User: The target is a bacterial growth inhibitor.

Target sequence: MTKYKFGDIVLVIFPQTDGGLKKRPAMAVLDIGDDDIVLAPITTTPRKGKGDYKIKDWQMGGLLNESWLRLAKVTCIEKVDIEYSLGHISSFDKIKIVSIWKRLF

Starting nanobody, numbered sequentially along the chain: EVKLVESGGGLVQPGGSLRLSCAASGSTSSIQMTGWYRQTPGKQRDLVADISSDGYKRYGDSVKGRFTISRDNTKNTVYLQMNSLKPEDTAVYYCYGQDQDYNQYWGQGTQVTVSS

Expert: All structures and outcomes here are inferred from computational predictions, not measured.

User: What do Y56T, Y96F and N103S do to the nanobody?

Expert: This design is predicted to bind far more weakly. In the parent sequence, Tyr56 rests against the target's Gln59 and Met60, Asn103 grazes its Lys23, and Tyr96 has no consistent contact. The variant cannot be placed reliably, so its contacts are unknown. Threonine may be too small to replace the ring at 56.

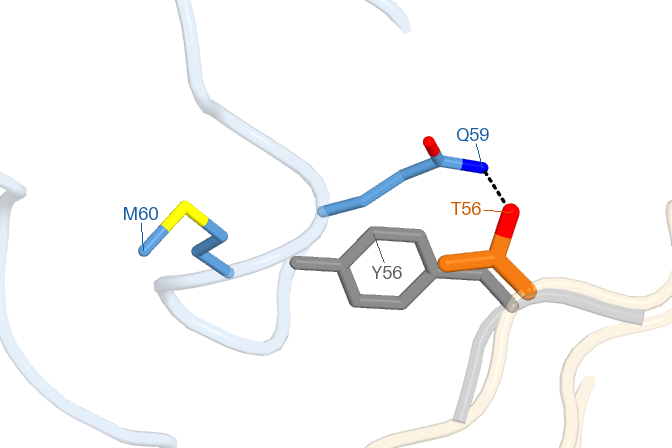
Y56T beside target Gln59 and Met60, with the old side chain gray, the new one orange and target residues blue. Each close-up shows one of several predicted models, with close polar atoms joined by dashes; the description keeps to bonds found in a majority of the models.

User: What about Y56K, Y96T and Y102A?

Expert: They bring a large predicted loss, with no dependable binding arrangement. The binder's Tyr102 normally nestles against target Leu11, Pro25, Leu64 and Leu86 and hydrogen-bonds to the Leu64 backbone. Alanine probably leaves that hydrophobic patch uncovered, although the ring at 56 disappears too.

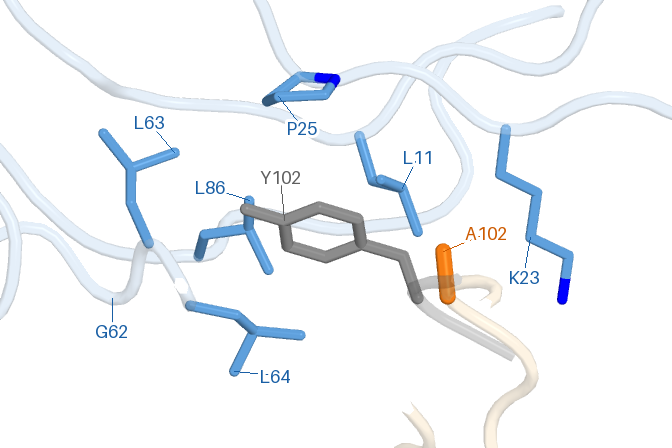
Y102A overlaid on the parent pose, near target Leu11, Pro25, Leu64 and Leu86.

User: And Y102R, N103D and Q104W?

Expert: The design is expected to be a much weaker binder, and its position is uncertain. Arginine would bring charge among the target's leucines, where burying it is likely costly. Tryptophan also adds bulk where the binder's Gln104 lies against target Tyr84.

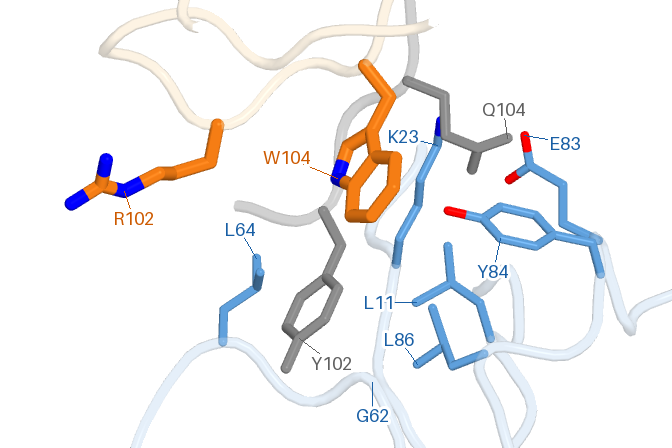
Y102R and Q104W overlaid on the parent pose, near target Leu11, Leu64, Tyr84 and Leu86.

User: How do D101R and N103L fare?

Expert: The modelled interface deteriorates sharply, leaving no trustworthy placement. Both original residues only brush the target's Lys23, so lost contacts hardly explain it. Arginine might repel that lysine, or the replacements might distort the binder's CDR3 loop on either side of Tyr102.

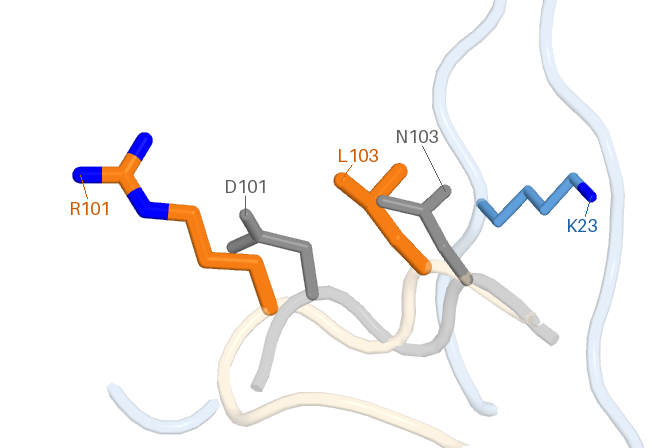
D101R and N103L near target Lys23.

User: What happens with Y56T and Q104M?

Expert: Binding is predicted to be far worse. The parent uses these positions to cover the target's Gln59 and Met60 at one site and Tyr84 at another; the variant's contacts cannot be established. Threonine at 56 is again a suspect, but again it has company.

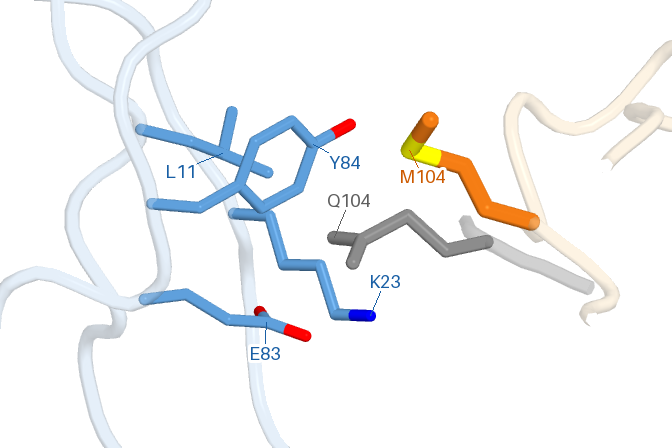
Q104M overlaid on the parent pose, near target Lys23, Glu83 and Tyr84.

User: What about D99N with Y102F?

Expert: The predicted loss is large, and no convincing complex forms. Phenylalanine keeps the ring but lacks the hydroxyl, suggesting that Tyr102's hydrogen bond to the target's Leu64 backbone matters. The binder's Asp99 only skims Leu64, though replacing it could affect loop shape.

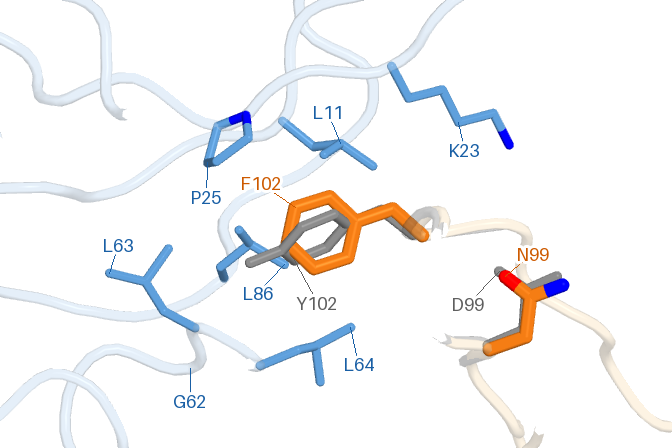
Y102F and D99N overlaid on the parent pose, near target Leu11, Leu64 and Leu86.

User: And Y102A with N103R?

Expert: This pair is predicted to bind much more weakly, with no reliable orientation. Alanine removes the ring from the target's leucine patch, while arginine would put positive charge near its Lys23. Either could contribute.

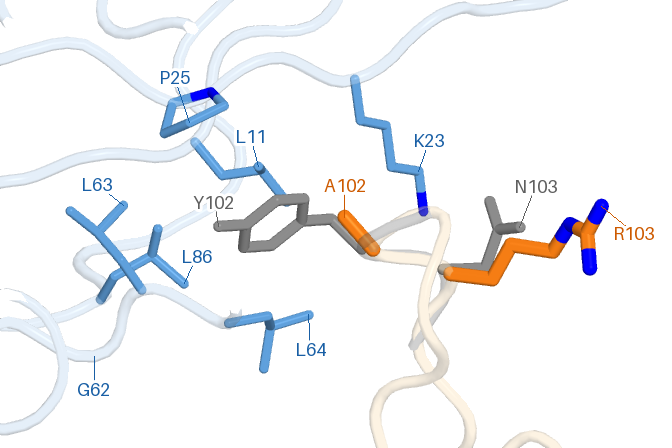
Y102A and N103R overlaid on the parent pose, near target Lys23, Leu64 and Leu86.

User: What comes of S52A, D99Y and Y102L?

Expert: A far weaker binder is expected, and its contacts are unresolved. Ser52 and Asp99 sit at the fringes of target Gln59 and Leu64, respectively, making Tyr102 the likeliest source of the loss. Leucine is hydrophobic but supplies neither a flat ring nor a hydroxyl.

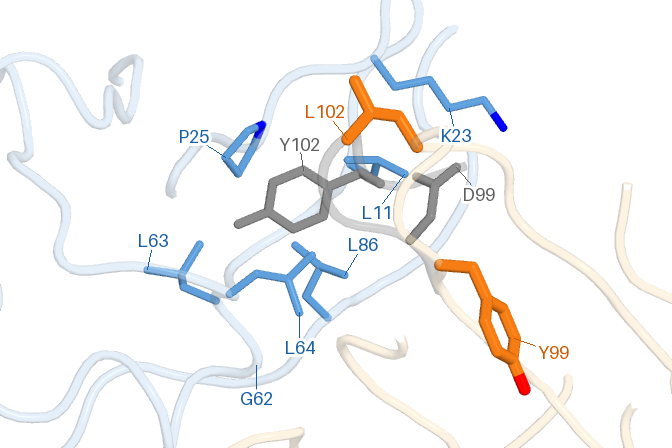
Y102L and D99Y overlaid on the parent pose, near target Leu11, Leu64 and Leu86.

User: How about S52N and Y56I?

Expert: The design is predicted to bind worse, so the starting nanobody remains the parent sequence. Asn52 grazes target Gln59 just as serine does. Ile56 still leans on Gln59 but loses the packing against target Met60, suggesting that a branched side chain spans this surface less well than a ring.

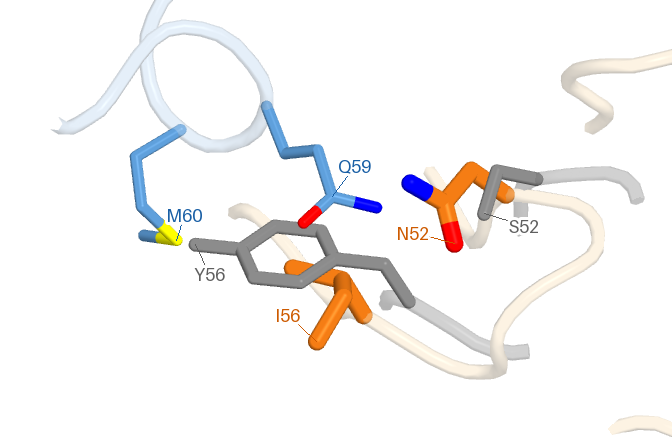
Y56I and S52N beside target Gln59 and Met60.

User: What do D54N, Y56F and Q104R do?

Expert: This design is predicted to bind more tightly and becomes the parent sequence. Asn54 keeps the hydrogen bond to target Gln59, Phe56 still covers Gln59 and Met60, and Arg104 still lies against target Tyr84. The hydroxyl at 56 thus seems dispensable, and arginine's flat, charged end may suit an aromatic neighbour, though no replacement can be credited alone.

Nearby, the binder's Asn103 now hydrogen-bonds to target Lys23. Tyr102 loses its hydrogen bond to the target's Leu64 backbone, while its own backbone bonds to Tyr84.

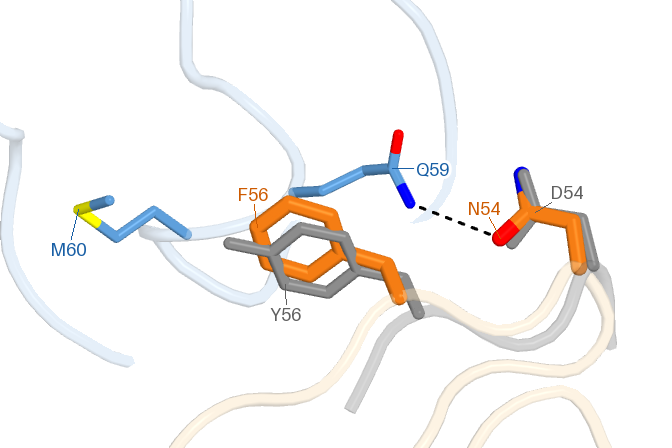
Y56F and D54N beside target Gln59 and Met60.

User: From that parent, what about Y102F, N103P and R104K?

Expert: The modelled interface deteriorates greatly, with no settled arrangement. Proline cannot reproduce Asn103's side-chain hydrogen bond to target Lys23 and constrains the loop, while lysine lacks arginine's flat group for target Tyr84. Phenylalanine removes the hydroxyl at 102, but this parent already lacks the bond to target Leu64, so that bond cannot explain the result.

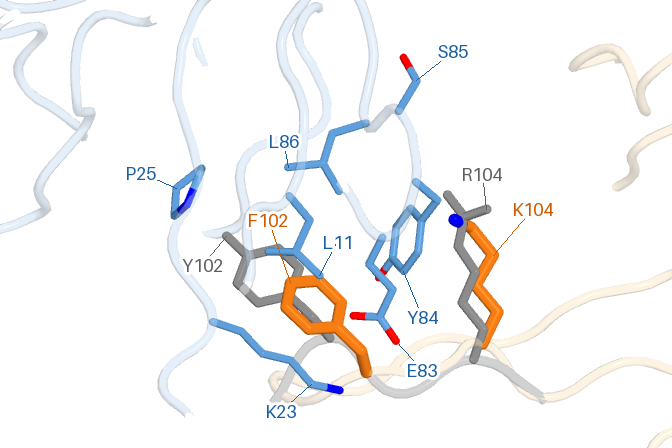
Y102F and R104K overlaid on the parent pose, near target Leu11, Tyr84 and Leu86.

User: And D101Q, Y102T and N103M?

Expert: Much weaker binding is predicted, without a dependable pose. Threonine probably cannot fill Tyr102's place against target Leu11, Leu64 and Leu86. The other replacements remove a negative charge and a hydrogen-bond partner from beside target Lys23.

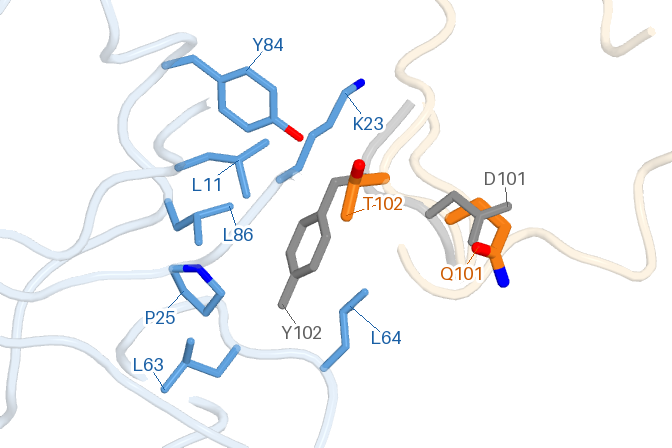
Y102T and D101Q overlaid on the parent pose, near target Leu11, Lys23, Leu64 and Leu86.

User: What follows from N54T, F56T and Y102V?

Expert: There is a large predicted loss, and the new contacts cannot be assigned. Small branched residues replace both the ring on target Gln59 and Met60 and the ring on the leucine patch, probably stripping away much of the packing. Asn54's hydrogen bond to Gln59 is also at risk.

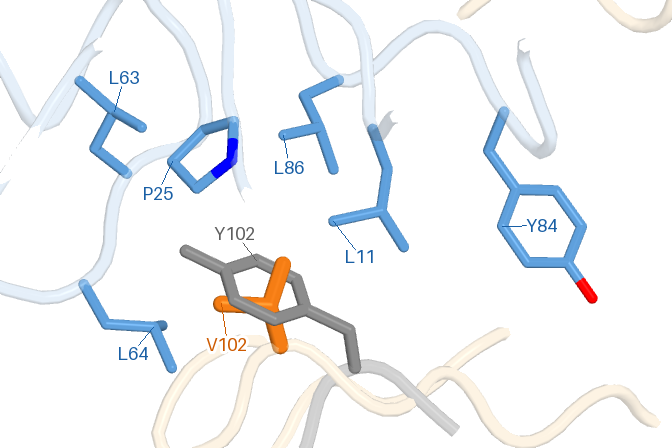
Y102V near target Leu11, Leu64, Tyr84 and Leu86.

User: How do Q32K and M33R fare?

Expert: The modelled interface improves, and both replacements enter the parent sequence. Beforehand, Gln32 only brushes target Leu64 and Met33 has no stable partner. Now Lys32 presses against Leu64 and Arg33 against target Gly62, and the binder's Tyr102 regains its hydrogen bond to the Leu64 backbone. Neither new residue forms a salt bridge, so their reach from CDR1 may matter more than their charge.

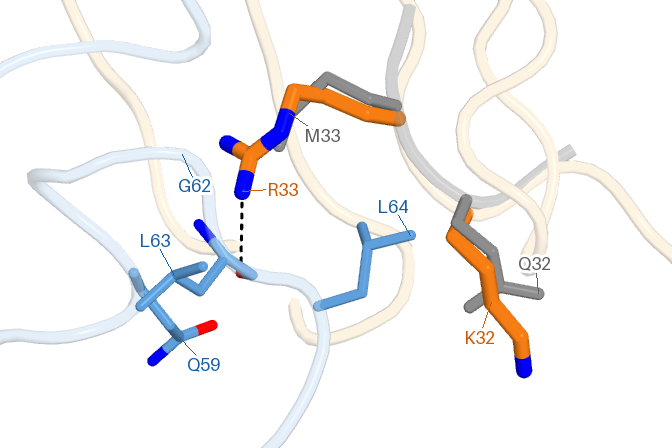
M33R and Q32K near target Gln59, Gly62, Leu63 and Leu64.

User: What about T28V, Q98A and Q100K?

Expert: Predicted binding is about the same, so they are not carried forward. Position 28 has no lasting contact either way, and position 100 still skims target Leu64. Ala98 gives up glutamine's hydrogen bond to target Tyr84, while the binder's Tyr102 gains packing against target Leu63. That bond may be dispensable, or the changes may offset each other.

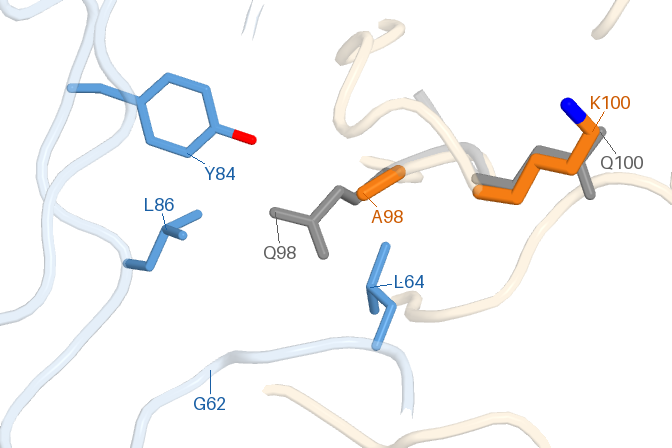
Q98A and Q100K near target Gly62, Leu64, Tyr84 and Leu86.

User: And R33I, F56Y and N103D?

Expert: The design is expected to be a weaker binder, and the parent sequence stays. Ile33 contacts target Leu64 in place of Gly62, while Tyr56 covers the same residues as phenylalanine. Asp103 turns the hydrogen bond with target Lys23 into a salt bridge. Lost Gly62 packing or the cost of drawing a charge out of water may outweigh that pairing, but the effects cannot be separated.

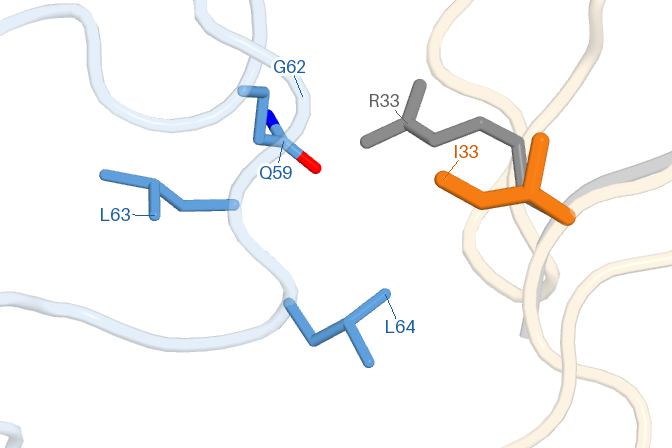
R33I near target Gly62, Leu63 and Leu64.

User: What do T28V and K57L do?

Expert: The modelled binding is essentially unchanged, and neither is kept. Neither binder position engages the target consistently before or after replacement, even though 57 lies between two contacting residues in CDR2.

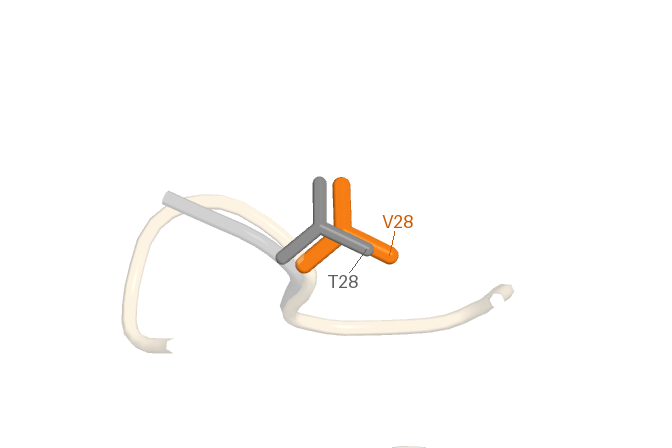
T28V, with no target residue close enough to be drawn.

User: How about F56L and R58I?

Expert: This design is predicted to bind far worse and cannot be placed with confidence. In the parent, Arg58 lies against target Met60 and hydrogen-bonds to the backbones of Met60 and Leu86, bonds that an isoleucine side chain cannot make. Leucine also removes the ring covering target Gln59 and Met60, so both replacements may contribute.

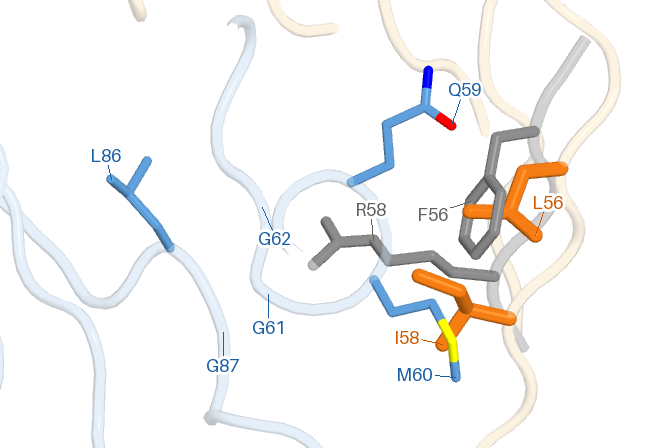
R58I and F56L near target Gln59, Met60 and Leu86.

User: Which design comes out best overall?

Expert: The one carrying Q32K, M33R, D54N, Y56F and Q104R. It is predicted to bind much more tightly than the start, with a confidently modelled interface.

Its sequence is: EVKLVESGGGLVQPGGSLRLSCAASGSTSSIKRTGWYRQTPGKQRDLVADISSNGFKRYGDSVKGRFTISRDNTKNTVYLQMNSLKPEDTAVYYCYGQDQDYNRYWGQGTQVTVSS

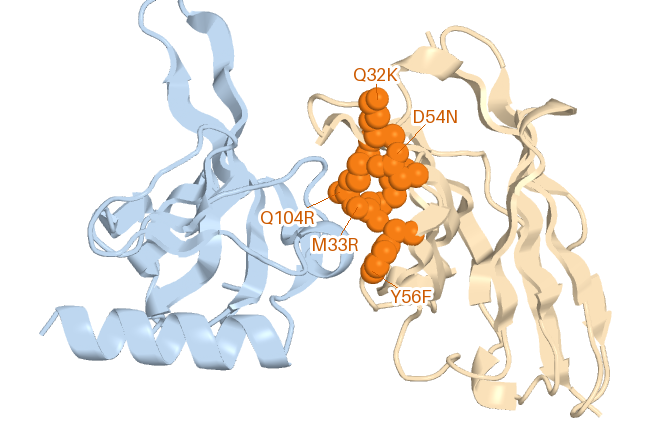
The whole final complex, with the target pale blue, the binder pale orange and side chains that differ from the start as orange spheres.

User: What does this target want from a binder?

Expert: The predictions favor tyrosine at binder position 102, packed against target Leu11, Leu64 and Leu86 and hydrogen-bonded to the Leu64 backbone. They also favor an aromatic ring at 56 across target Gln59 and Met60, with arginine at 58 bonding to the target's backbone.

Around these, the preferred design uses long side chains, Lys32 and Arg33, to reach target Leu64 and Gly62. Its Asn103 offers a hydrogen bond to target Lys23, and its Arg104 lies against target Tyr84. Binder positions 28, 57, 98 and 100 appear more tolerant.

The predictions argue against replacing Tyr102, even with phenylalanine, putting a nonaromatic residue at 56, or disturbing Arg58, Asp101 and Asn103. Because every design combines replacements, these preferences for individual positions remain inferences.